# Fitting a nanobody to a bacterial anti-sigma factor antagonist

How do you cover a mostly hydrophobic patch while satisfying the polar groups around it? On this bacterial anti-sigma factor antagonist, the site combines nonpolar helix surfaces with exposed backbone, a serine and acidic loop residues. The binder is a 126-residue nanobody.

Target sequence: MNFEQEKKGDVIFITLPGETFEAAMVETFNRTIAPVIEENAFVVFDLSNIRFLDSMGCGTLVACQKKINEKGGKMGLCCAQKQVKAVFQLIGFSQLFDVFDTRKEALTGYS

Starting nanobody: QVQLVESGGGLVQPGGSLRLSCAASGSLFGYNIVGWYRQAPGKQRELVAHILFEDFTIYADSVKGRFTISRDNAKNTVYLQMNSLKPEDTAVYYCNEIDDGGLRKLLRGEEPYTSWGQGTQVTVSS

All structures and binding effects here are model predictions, and experiments could disagree. Numbering is sequential along each chain, with no antibody scheme. Mutations are always in the binder, and each step is compared with the working design, the best so far.

## Step 1: D100→N/L107→A

In CDR3, D100 hydrogen-bonds to target S55 but sits near the like-charged target D54. L107 lies against target F52, Q83, V84 and V87. The pair is predicted to be advantageous and enters the working design.

N100 keeps the hydrogen bonds without the charge, while A107 touches only Q83. The leucine's broad contact seems dispensable, but neither mutation can be credited alone.

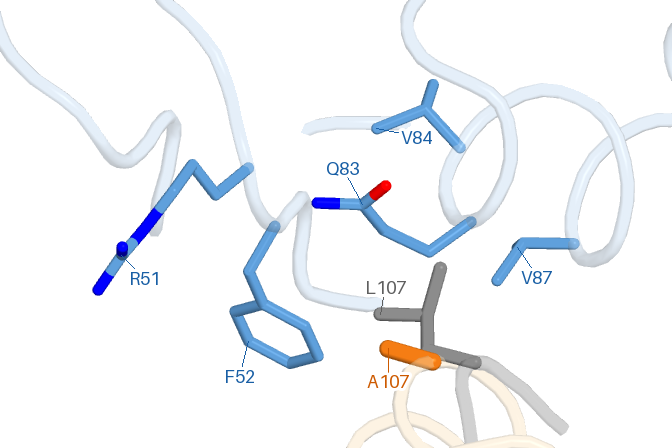
L107→A near target F52, Q83, V84 and V87, with the old side chain gray, the new one orange and target residues blue. In every panel, a dashed line is a polar contact in that particular model; the text goes by what most predictions agree on, which may be fewer bonds.

## Step 2: F56→Y/I58→F/L103→I/Y113→F

In CDR2, F56 covers target V62 and A63, and I58 meets target G92, F93 and L96. In CDR3, L103 rests on target F52, D54 and S55, while Y113 grazes target L90. The prediction is that this set is damaging.

Y56 keeps its partners, F58 loses G92, I103 adds target V87 and F113 settles against L90. These modest shifts reveal no clear culprit.

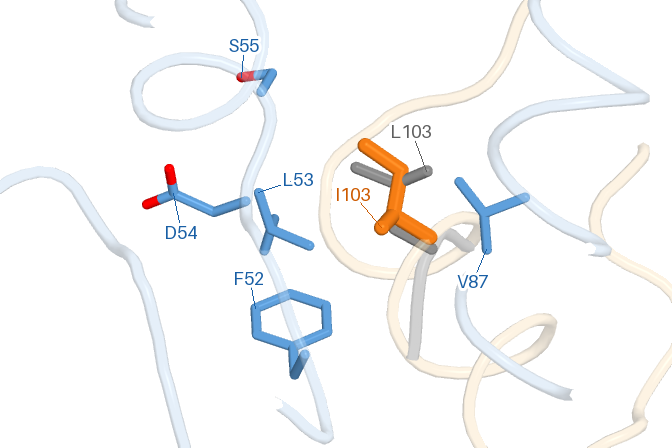
L103→I beside target F52, D54, S55 and V87.

## Step 3: Y31→H/N100→G

Y31 in CDR1 touches target M56 and hydrogen-bonds through its backbone to target S55. N100 bonds to S55 and contacts target D54. Changing both is predicted to be damaging.

H31 keeps the backbone bond but leaves M56, and G100 only brushes target F52. Losing the asparagine's hydrogen bonds is a plausible cost, as is the extra flexibility of glycine.

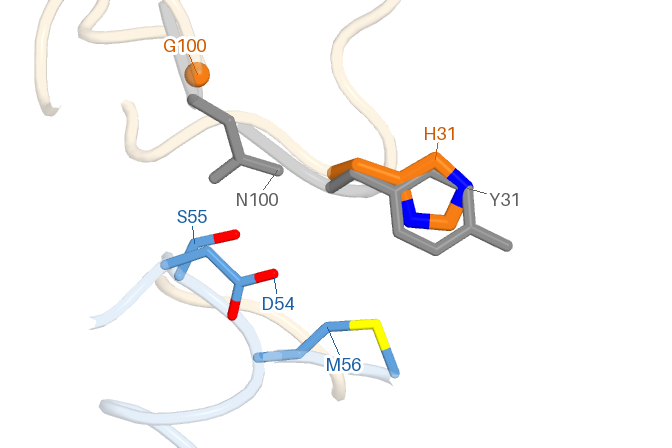
Y31→H/N100→G around target D54, S55 and M56.

## Step 4: F56→L/L106→I/P112→G/Y113→D

F56 sits on target V62 and A63. In CDR3, L106 contacts target V87 and L90, P112 touches L90, and Y113 skims it. The combination is predicted to be tolerated, with no real gain, so the working design stands.

L56 adds target G59 and I106 adds target A86, while G112 and D113 make no steady contact. Either the lost contacts matter little or the gains offset them.

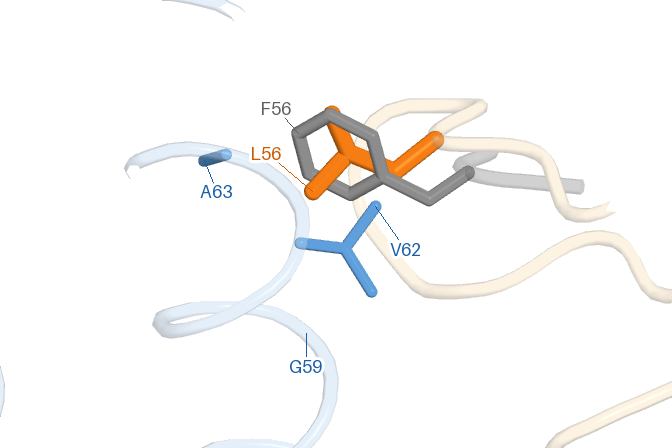
F56→L against target G59, V62 and A63.

## Step 5: I33→K/H50→L/T57→S/L106→F

I33 in CDR1 and H50 in CDR2 both touch target I91, and H50 hydrogen-bonds to its backbone. T57 grazes target L96, and L106 lies on target V87 and L90. Together the mutations are predicted to be damaging.

K33 gains a hydrogen bond to target S55, S57 loses steady contact, and F106 adds target A86. Leucine at 50 cannot keep the bond to I91. That loss may contribute, along with placing a charge beside a hydrophobic residue.

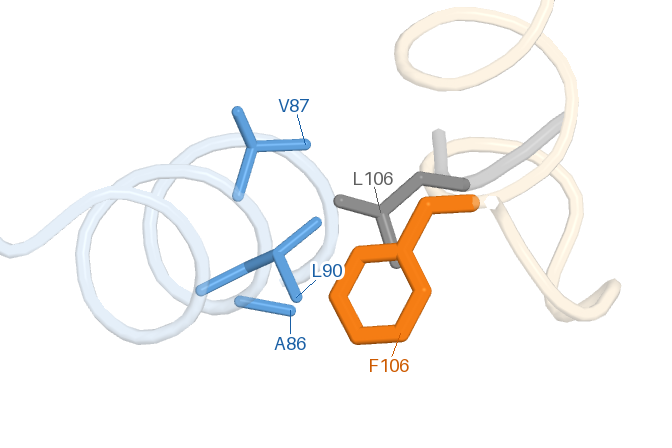
L106→F near target A86, V87 and L90.

## Step 6: F56→R/I98→N/L103→Q/R104→H

F56 contacts target V62 and A63, I98 target L90, and L103 target F52, D54 and S55. R104 leans on F52 and forms a salt bridge with target E22. This set is predicted to be severely damaging.

The variant cannot be placed reliably on the target, so its contacts are unknown. Making several hydrophobic anchors polar while replacing the salt-bridging arginine probably removes too much at once.

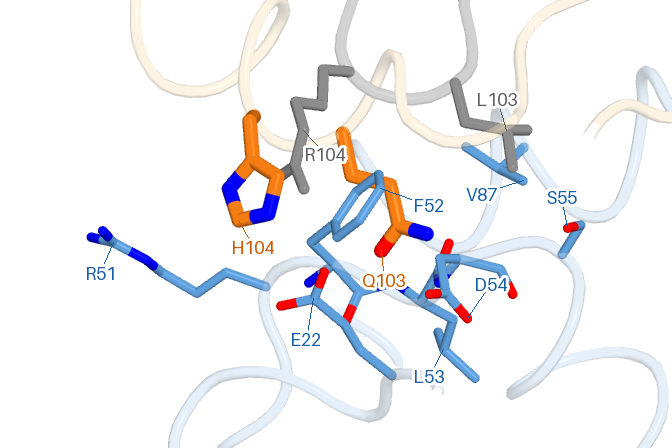
L103→Q/R104→H near target E22, F52, D54 and S55, with the variant laid onto the earlier design's pose.

## Step 7: I58→F

I58 nestles against target G92, F93 and L96. On its own, phenylalanine is predicted to be tolerated, but it is not adopted.

The ring contacts target G92 and Q95. Binder F53 gains target C58, while binder H50 loses its bond to target I91, so gains and losses may cancel. This mutation alone is unlikely to explain step 2.

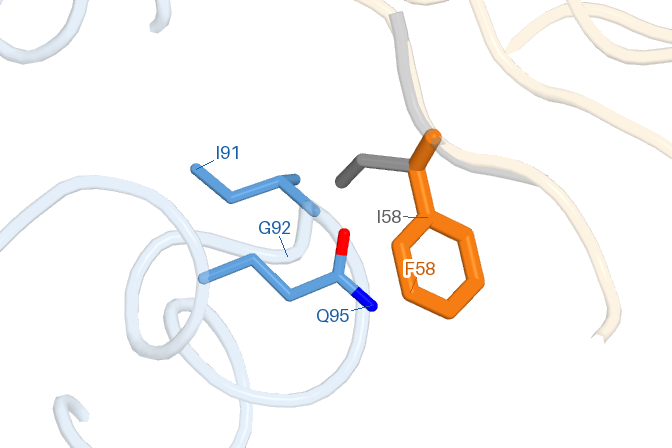
I58→F near target I91, G92 and Q95, with the old binder laid onto the new pose.

## Step 8: G102→A/T114→I

Neither of these CDR3 residues has a steady target contact. Their replacement is predicted to be advantageous, and both mutations are carried forward.

I114 now reaches target L90. Binder Y37 gains a hydrogen bond to that residue's backbone, and binder L52 meets target C58. Better coverage of L90 could explain the gain, although A102, still without steady contact, might help by stiffening the loop.

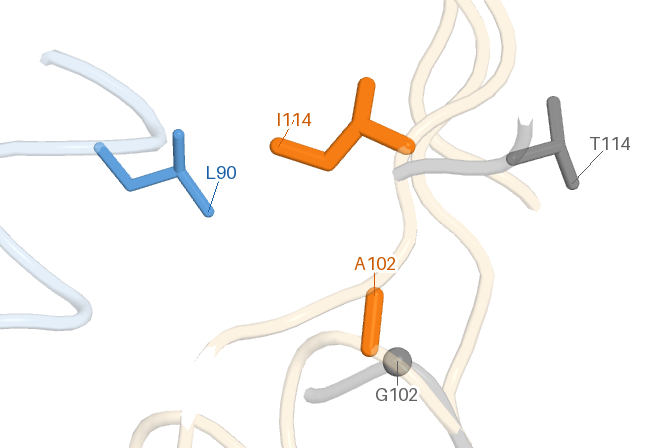
T114→I/G102→A with target L90.

## Step 9: I33→Y

I33 fits against target S55 and I91. Tyrosine here is predicted to be damaging.

Y33 keeps both and adds target C58, but binder L52 loses C58 and binder L103 loses target D54. The bigger ring appears to gain its contact at its neighbours' expense.

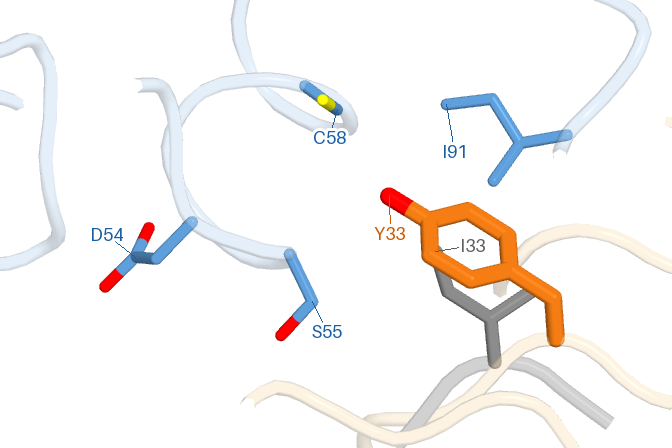
I33→Y among target D54, S55, C58 and I91.

## Step 10: L106→A

L106 now spans target A86, V87 and L90. Trimming it is predicted to be advantageous, and alanine joins the working design.

A106 only skims A86 and L90, but binder A107 regains target Q83 and binder F53 touches target G59. A small side chain may let the nanobody seat more comfortably. As a lone mutation, it shows that giving up contact can improve a prediction.

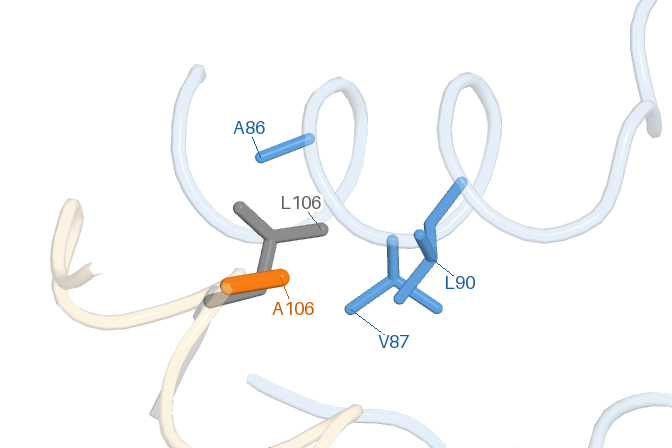
L106→A opposite target A86, V87 and L90.

## Step 11: L103→V

L103 lies across target F52, D54 and S55. For valine, the predicted effect is severely damaging.

V103 keeps F52 and picks up target V87, but leaves D54 and S55. Binder N100 also loses D54. Valine is shorter and branches next to the backbone, so it probably cannot fill the space as leucine does.

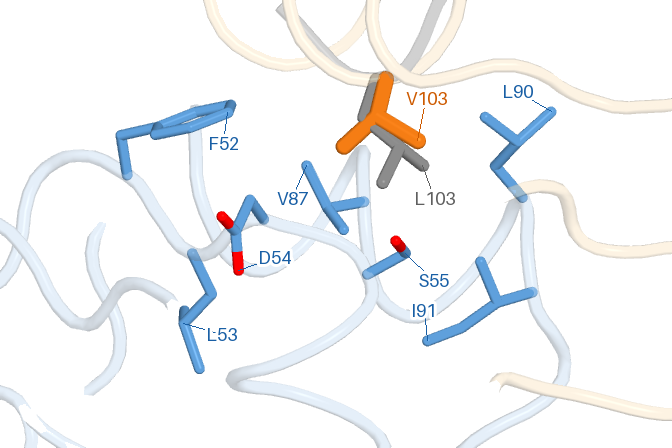
L103→V surrounded by target F52, D54, S55 and V87.

## Step 12: F53→W

F53 in CDR2 rests on target M56 and G59. Tryptophan is predicted to be tolerated, leaving the working design unchanged.

W53 adds target V26 and a hydrogen bond to the M56 backbone. There seems to be room for the larger ring, but these additions bring no net benefit.

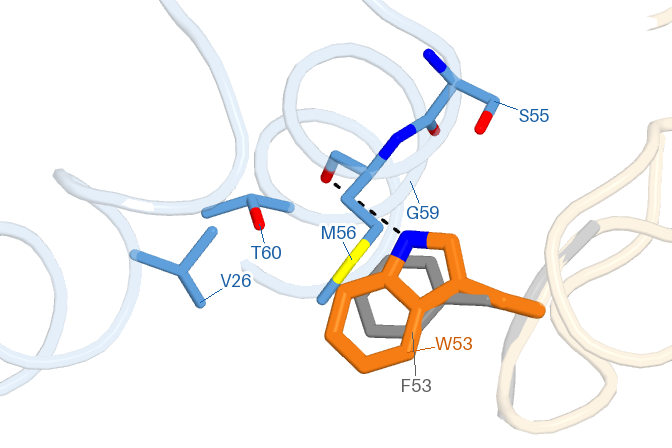
F53→W beside target V26, M56 and G59.

## Step 13: I58→V/N100→Y

I58 touches target G92, F93 and L96, while N100 contacts target D54 and hydrogen-bonds to target S55. This pairing is predicted to be damaging.

V58 retains only L96. Y100 touches target F52 and D54 and bonds to target E22, abandoning S55. Reduced packing and the lost serine bonds could each be responsible.

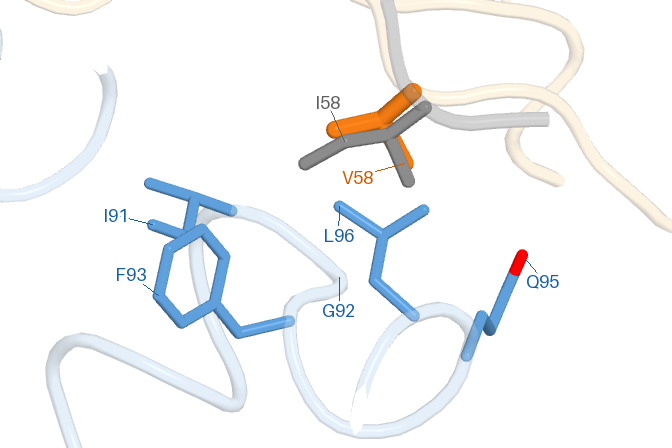
I58→V near target G92, F93 and L96.

## Step 14: Y59→F/L103→I

Y59 in CDR2 brushes target Q95, and L103 contacts target F52, D54 and S55. Although chemically conservative, the pair is predicted to be damaging.

F59 still brushes Q95, whereas I103 trades D54 for target V87. The resemblance to step 11 suggests that early branching suits position 103 poorly, though isoleucine is not tested alone.

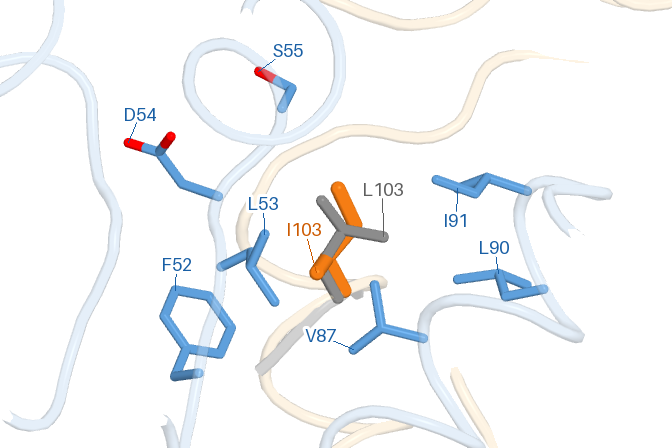
L103→I among target F52, D54, S55 and V87.

## Step 15: F53→W/N100→D

F53 covers target M56 and G59, and N100 bonds to target S55 beside target D54. These mutations are predicted to be tolerated and are not kept.

W53 touches target V26 and M56. D100 restores the like-charge pairing with D54 but preserves the bonds to S55. Since tryptophan alone is also neutral, hydrogen bonding at 100 seems to matter more than charge.

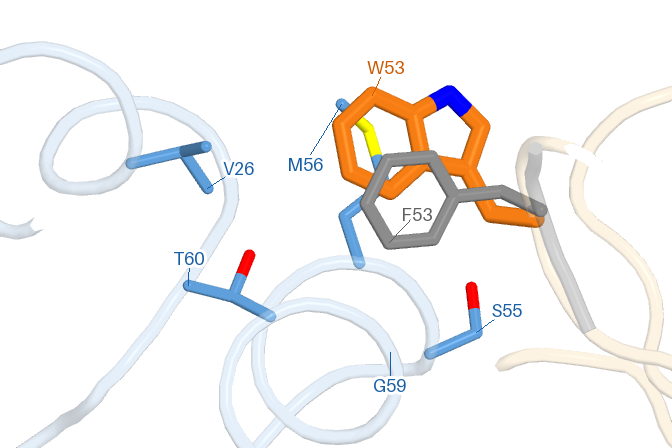
F53→W near target V26, S55 and M56.

## Step 16: F29→P/F53→P/D99→T/E110→L

Only F53 has steady contacts, with target M56 and G59. F29 is in CDR1, and D99 and E110 are in CDR3. The set is predicted to be advantageous and becomes the working design.

P53 touches target S55 and M56, while the others still lack steady contacts. Prolines might stiffen the loops, and shedding acidic groups might help near an acidic rim, but the contacts do not explain the gain.

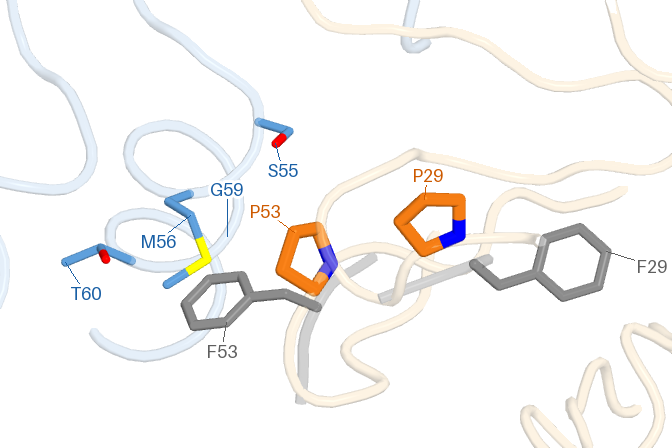
F53→P/F29→P with target S55, M56 and G59.

## Step 17: A106→Y/P112→L

A106 lightly touches target A86 and L90, and P112 grazes L90. Enlarging both is predicted to be damaging.

Y106 spreads over target A86, V87 and L90, and L112 presses on L90. Meanwhile binder I33, L103 and A107 lose target I91, D54 and Q83, respectively. Bulk at 106 may unseat the nanobody, consistent with step 10, though losing the proline could also matter.

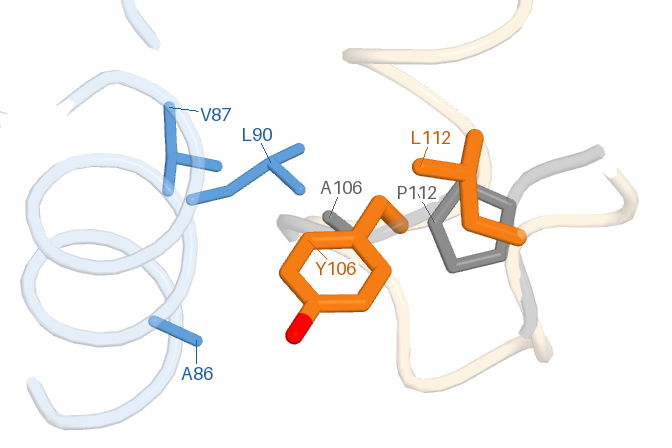
A106→Y/P112→L facing target A86, V87 and L90.

## The resulting design

The best design comes from step 16. It carries F29→P/F53→P/D99→T/D100→N/G102→A/L106→A/L107→A/E110→L/T114→I and is predicted to bind far better than the start, with a confidently modelled interface.

Final nanobody: QVQLVESGGGLVQPGGSLRLSCAASGSLPGYNIVGWYRQAPGKQRELVAHILPEDFTIYADSVKGRFTISRDNAKNTVYLQMNSLKPEDTAVYYCNEITNGALRKAARGLEPYISWGQGTQVTVSS

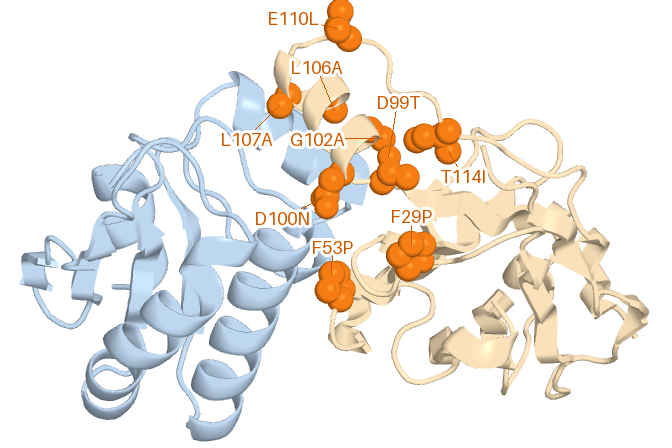
The final complex, with the target pale blue, the binder pale orange and side chains that differ from the start as orange spheres.

## What this target wants

The predictions favor a close fit around target F52, D54 and S55. Binder 103 does best as leucine, and binder 100 as asparagine or aspartate, either of which hydrogen-bonds to S55. The backbone of binder Y31 also bonds to S55, and binder R104 pairs with target E22.

Nonpolar side chains cover the helices in the favored model: binder I33 on target I91, binder F56 on target V62 and A63, binder I58 by target F93 and L96, and binder I98 and I114 on target L90. Binder H50 and framework K64 bond to the backbones of target I91 and Q95, respectively. Alanine suits binder 106 and appears sufficient at 107, while 53 accommodates quite different rings.

The predictions argue against valine and probably isoleucine at binder 103, tyrosine at 33, and making several hydrophobic anchors polar together. Aromatics at 106 and residues at 100 that abandon target S55 also look unfavorable, although that evidence comes from combined mutations.